Designing a minibinder against ribosomal protein uS7c

The starting design was a helical, acidic minibinder of 66 residues, modelled against the helices and strands of small ribosomal subunit protein uS7c from Chara vulgaris. All structures and binding effects here were computed, and no binder was made or tested.

Target sequence: MSRRKIPIKRSPKPDSIYRSRLVNMMVNRILKNGKKSLASHILYNAMKEIKHKTKKNPSLILRQAVVRATPKITIKARRIGGSNYQVPVEIKPEKGHSLAIRWLLTASRKRTGKNMVFKLANELLDAAKDTGGAIRKKEETHRMAEANRAFAHFRY

Starting binder: EDIRDRFSPKTVEVADEFIDDIAELWADDDDDDGLSEEEIREMYEANAELTLMLAAAALAEEEDDE

Computed backbone of the complex, before any changes:
Amino acid sequence: MSRRKIPIKRSPKPDSIYRSRLVNMMVNRILKNGKKSLASHILYNAMKEIKHKTKKNPSLILRQAVVRATPKITIKARRIGGSNYQVPVEIKPEKGHSLAIRWLLTASRKRTGKNMVFKLANELLDAAKDTGGAIRKKEETHRMAEANRAFAHFRY
Amino acid sequence: EDIRDRFSPKTVEVADEFIDDIAELWADDDDDDGLSEEEIREMYEANAELTLMLAAAALAEEEDDE
């Protein structure tokens, strides 16, 4: 009941190693279990693995993965006059980044294997190439948004 | 009895994940008149049949691509 902190639209601080807002956002999302040092360990070692495999800046790979996994359109429920409507809407990139990060982490956890470091690195590399579980999730969302537009036409 | 029983378990999973994702996306949106994530989820669940039909269509497209 008492979520009385003002909802503040503050960007997360850049992280201390890569100076990247997206890195800090990913660490915070992994942190849902309250273990920030473990979350940082997983992400930073995944970024090291990306650099080892590709010889490229892992911050750029992470940015590319997040941008490509970010949905551009989805559905927003609206209540007008006591009726519920589902309306397709375009999403601002910063709004969609948190969802993309959630999808990247969820898809990573679903990969085969026990080592989260490698699973996260591989999902990020795949998303940067426009493949992988997070990209499929984005594509599903886009399909639902488009199909809902057609259904809304026929309902009314 | 439950409309969810009329769809495959995979379709239900996709629909539930979609509702969770979208409810989280809009939970802090000022345009929602301060609706909580639970209230937003309830609005999507009120159209559960439509959401399940959309999930089934999305899965059918994926299977054709594989």

The binder's second helix set acidic side chains against target lysines and arginines, with hydrophobic residues in between. Its third helix lay along the target's strands, and its fourth met the target helix carrying R143, M144 and F151. Each mutant was made by editing the best design so far.

The first mutant, E17L, replaced a second-helix glutamate that formed salt bridges with target K110 and K137. It was predicted to bind worse. No reliable pose emerged, plausibly because leucine could not pair with either lysine.

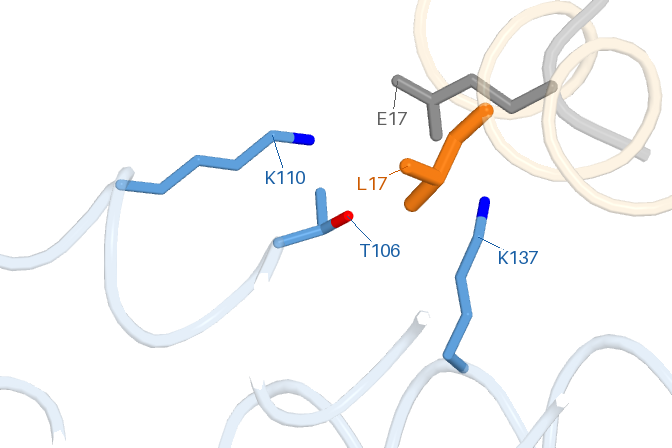
E17L overlaid on the earlier pose, with the old side chain gray, the new one orange, and target T106, K110 and K137 blue. In every panel, a dashed line is a polar contact in that particular model; the text goes by what most predictions agree on, which may be fewer bonds.

F18L changed the neighboring phenylalanine, which rested against target I75, T141 and M144. The calculation disfavored it. The binder could not be placed with confidence, and leucine may have been too small to span this patch between strand and helix.

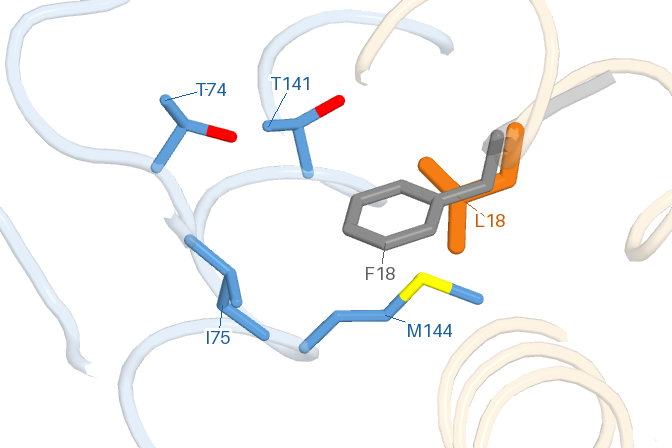
F18L overlaid on the earlier pose, near target I75, T141 and M144.

D65R reversed the charge of a fourth-helix residue that only grazed target R143. The result was a large predicted gain, and the edit was kept. R65 lay near the like charge of R143, which did not explain the gain. Adjustments elsewhere may have contributed: binder V14 met target E140, and the backbone of binder A58 hydrogen-bonded to R143.

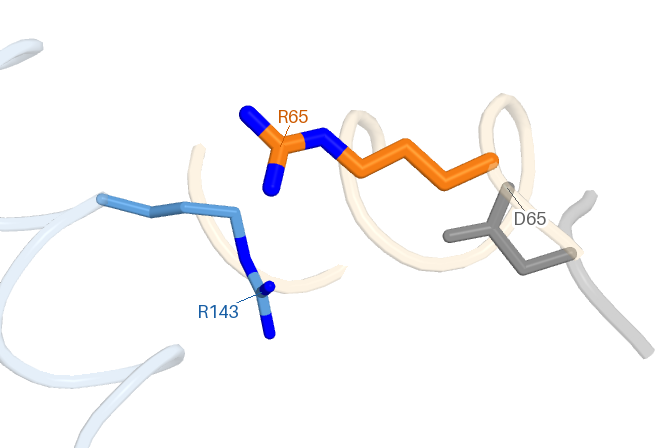
D65R beside target R143.

F18M and W26S came together. F18 had contacted target I75 and M144, while W26, also in the second helix, lay against target T74, K76, V89 and K95 and hydrogen-bonded to the I75 backbone. Predicted binding was greatly reduced. There was no dependable pose, perhaps because both aromatic rings were gone, though their shares could not be separated.

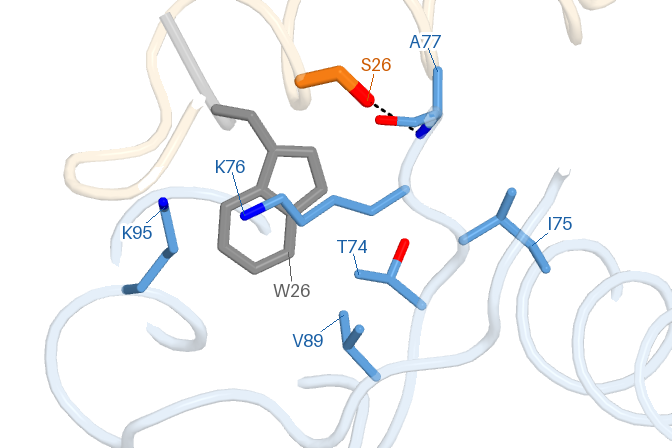
W26S among target T74, I75, K76, V89 and K95.

V14I enlarged a second-helix valine touching target E140. Predicted binding was essentially unchanged, and valine stayed. Isoleucine touched the same residue, so its extra carbon apparently added little.

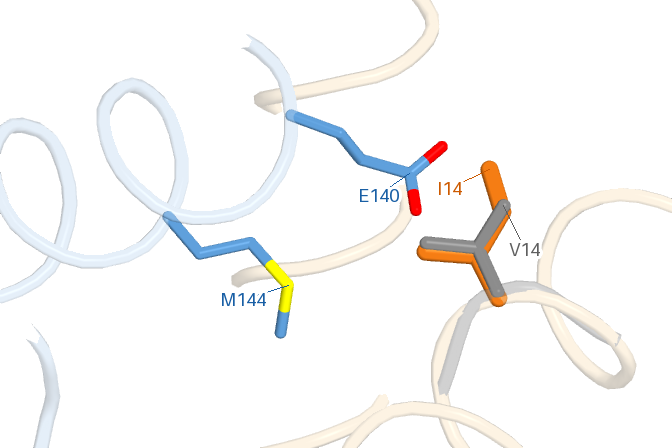
V14I with target E140 and M144.

W26E put an acid in place of the tryptophan lying between the target's strands and K95. The predicted effect was strongly negative. Glutamate kept only the contact with target K76, and binder A58 and E62 lost their bonds to target R143. Even near lysines, a negative charge seemed a poor substitute for a broad ring.

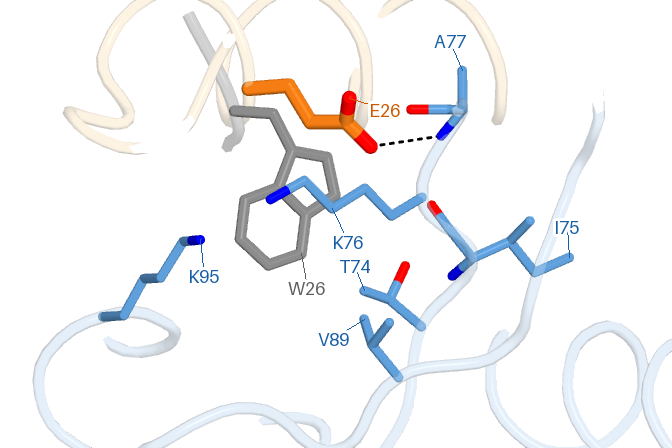
W26E among target T74, I75, K76, V89 and K95.

In the third helix, M43R replaced a methionine lying along target A77, R78, R79 and N84. The calculation was indifferent, and the edit was not kept. Arginine gave up that packing and sat near the positive R79, but new contacts between binder Y44 and target K76 may have compensated.

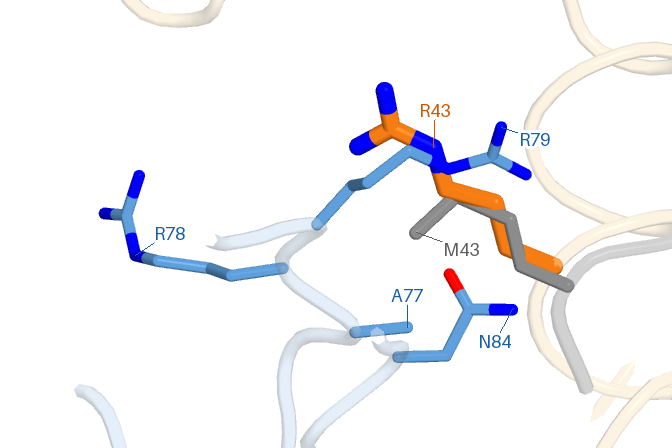
M43R with target A77, R78, R79 and N84.

Another mutant combined E17L with F18W, altering the glutamate paired with target K110 and K137 and the ring against target I75 and M144. It was strongly disfavored by the calculation. No convincing pose was found. E17L had already been a predicted loss in the starting design, so the tryptophan's own effect remained uncertain.

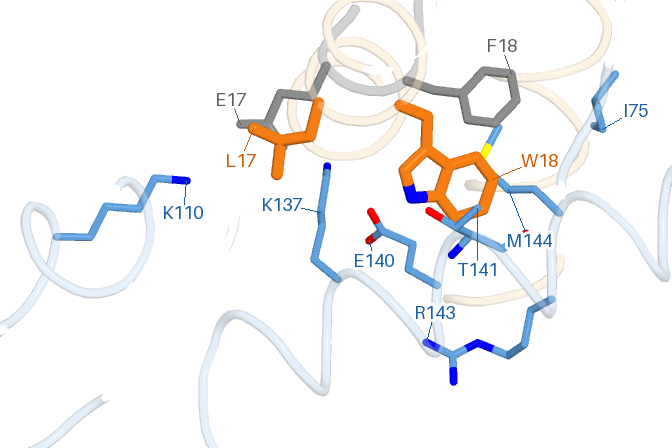
E17L and F18W overlaid on the earlier pose, near target I75, K110, K137 and M144.

Y44H was paired with L50N. Third-helix Y44 had hydrogen-bonded to the backbone of target I75 and A77 and touched Q86, while fourth-helix L50 contacted target Q86 and F151. Predicted binding stayed about level, and neither edit was retained. Histidine kept the A77 bond and both new residues hydrogen-bonded to Q86, possibly offsetting the lost I75 and F151 contacts.

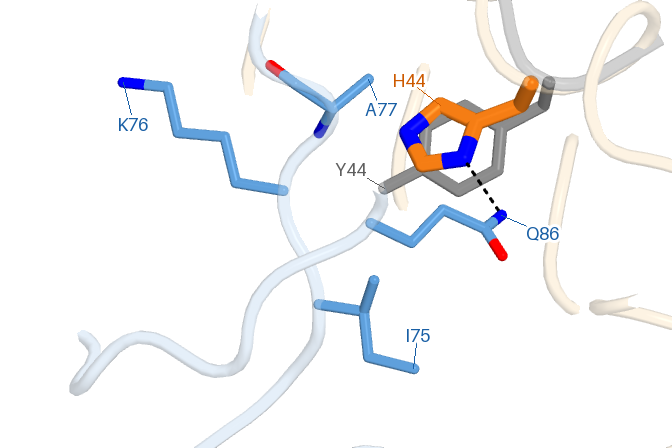
Y44H with target I75, K76, A77 and Q86.

D20Q and R65Y changed a second-helix aspartate that brushed target R102 and the arginine near target R143. This mutant was predicted to bind far worse. Q20 remained marginal, Y65 found no stable partner, and binder T51 lost a hydrogen bond to target Q86. The earlier result at position 65 made the loss of arginine a suspect, but the local contacts offered no clear cause.

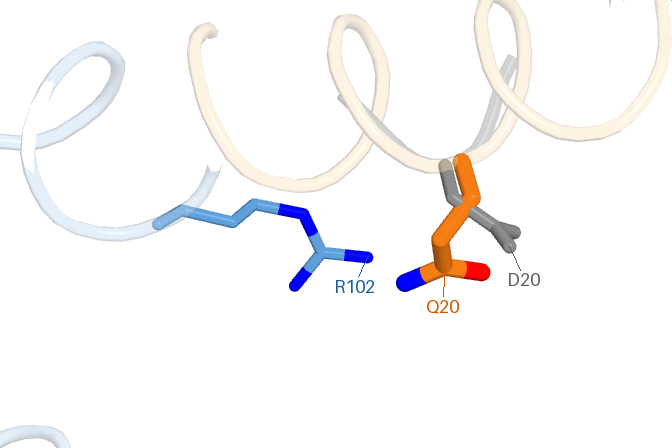
D20Q beside target R102.

E24Q neutralized a second-helix glutamate that formed salt bridges with target R29 and R102. A predicted loss followed. Glutamine still touched and hydrogen-bonded to R102 but no longer reached R29, probably too little return for the lost charge pairing.

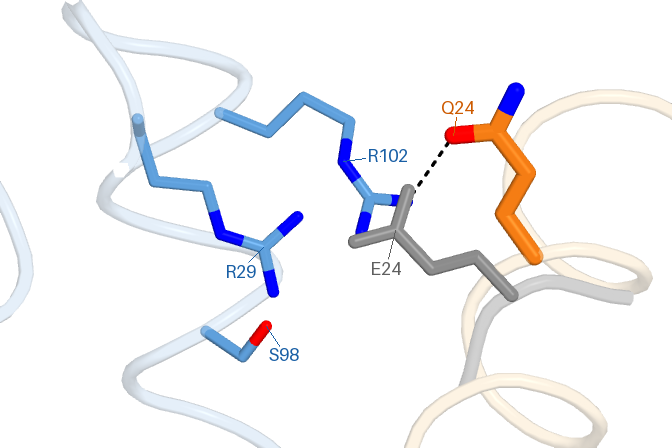
E24Q with target R29, S98 and R102.

Y44K removed the tyrosine that bonded to the target's strand backbone and leaned on A77 and Q86. The predicted effect was neutral, so tyrosine stayed. Lysine made no lasting contact, but binder E39 and E42 engaged target R79, which may have made up the difference.

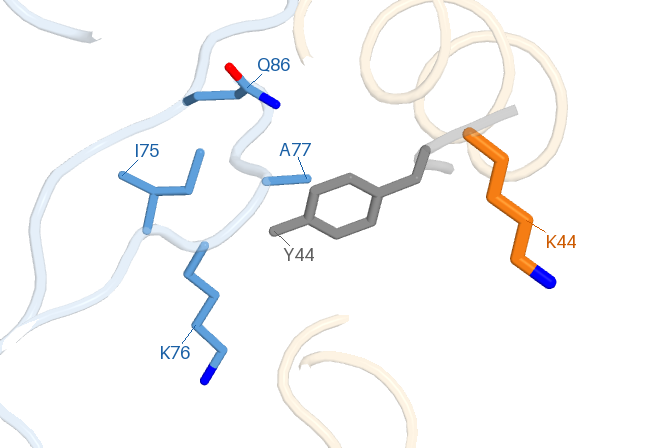
Y44K with target I75, K76, A77 and Q86.

E24Y exchanged the glutamate bridging target R29 and R102 for an aromatic residue. Predicted binding hardly moved, and the edit was dropped. Tyrosine hydrogen-bonded to R29 and lay against target L99 and R102. Unlike glutamine, it reached both arginines and added packing, which could have paid for the missing charge.

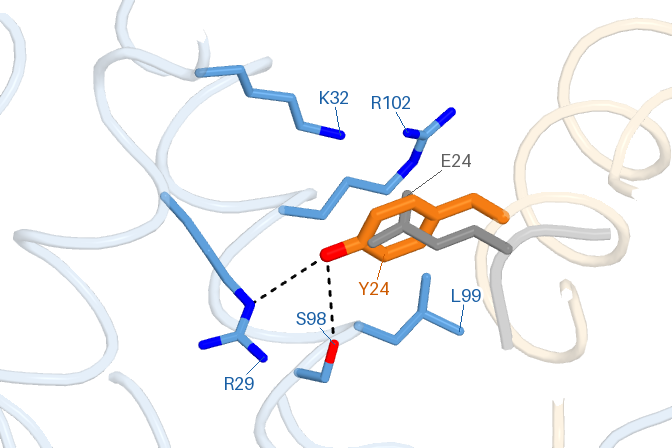
E24Y with target R29, L99 and R102.

I22M replaced a branched second-helix residue in contact with target T74. The calculation favored it, and it joined D65R in the best design so far. Methionine still touched T74, while binder Y44 gained contact with target K76 and binder N47 hydrogen-bonded to the backbone of target N84. The more flexible side chain may have let the binder settle against the strands.

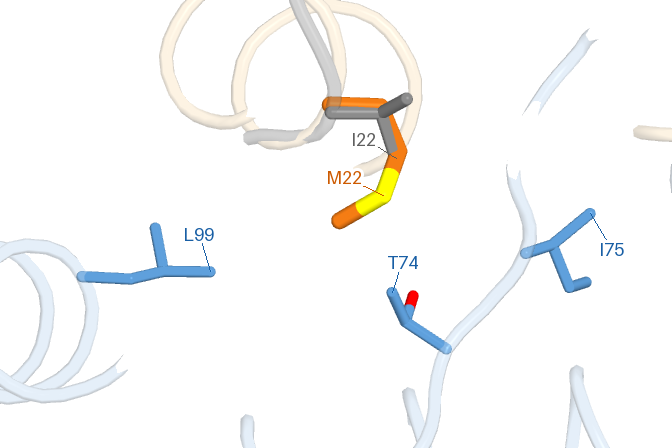
I22M with target T74, I75 and L99.

T51I and E61A altered the fourth helix, where T51 hydrogen-bonded to target Q86 and E61 lay against target R143. Predicted binding improved, and both edits were carried forward. I51 only skimmed target Q86 and M144, A61 scarcely reached R143, and binder W26 lost its hydrogen bond to target I75. These contacts did not account for the gain, and neither edit could be credited alone.

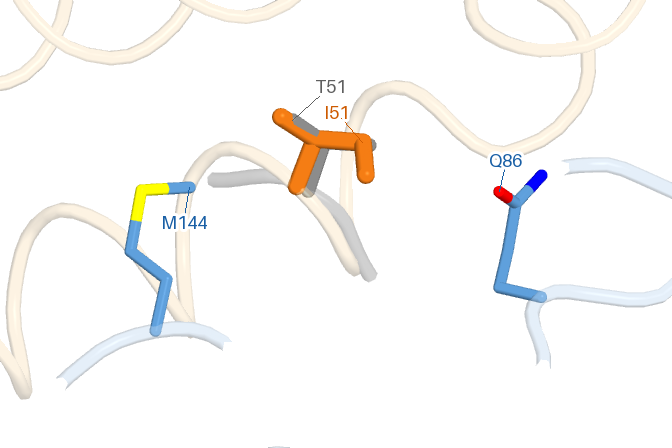
T51I with target Q86 and M144.

F18I put a branched aliphatic side chain in place of the ring against target I75 and M144. The predicted loss was large. The binder adopted a different pose, with I18 against target R78, I80 and V87. Together with F18L, this suggested that the original site needed phenylalanine's size and shape as well as its hydrophobicity.

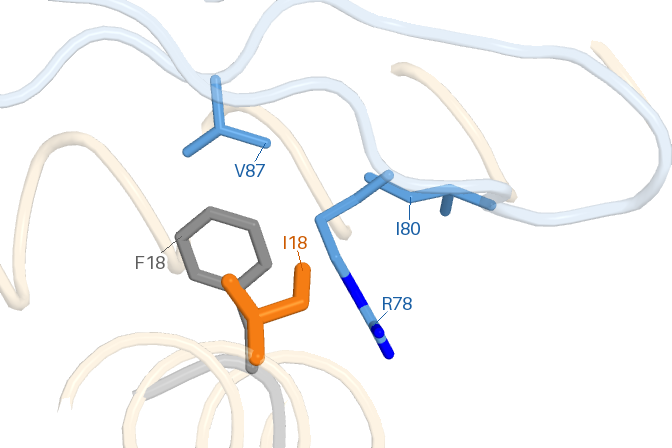
F18I with the old binder overlaid on the new pose, near target R78, I80 and V87.

The best design overall carried I22M, T51I, E61A and D65R. It had a confidently modelled interface and was predicted to bind far better than the start.

Final binder: EDIRDRFSPKTVEVADEFIDDMAELWADDDDDDGLSEEEIREMYEANAELILMLAAAALAAEEDRE

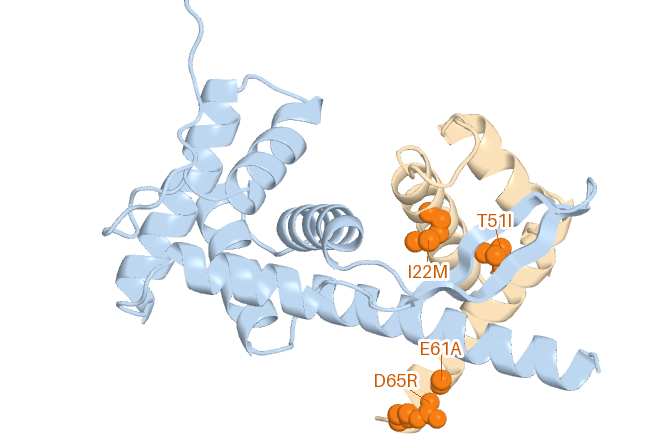
The final complex, with the target pale blue, the binder pale orange, and side chains changed from the start as orange spheres.

Against this target, the predictions favored an aromatic core flanked by acids on the binder's second helix. That meant phenylalanine at 18 for target I75 and M144, tryptophan at 26 for target K76, V89 and K95, and glutamate at 17 for target K110 and K137. Position 24 did best with a side chain reaching both target R29 and R102, either glutamate or tyrosine. Around that core, the calculation preferred methionine at 22, arginine at 65, and isoleucine at 51 together with alanine at 61, while positions 14, 43, 44 and 50 tolerated the edits tried. The changes to avoid, by these predictions, were smaller aliphatic residues at 18, loss of the ring at 26, leucine at 17 and glutamine at 24.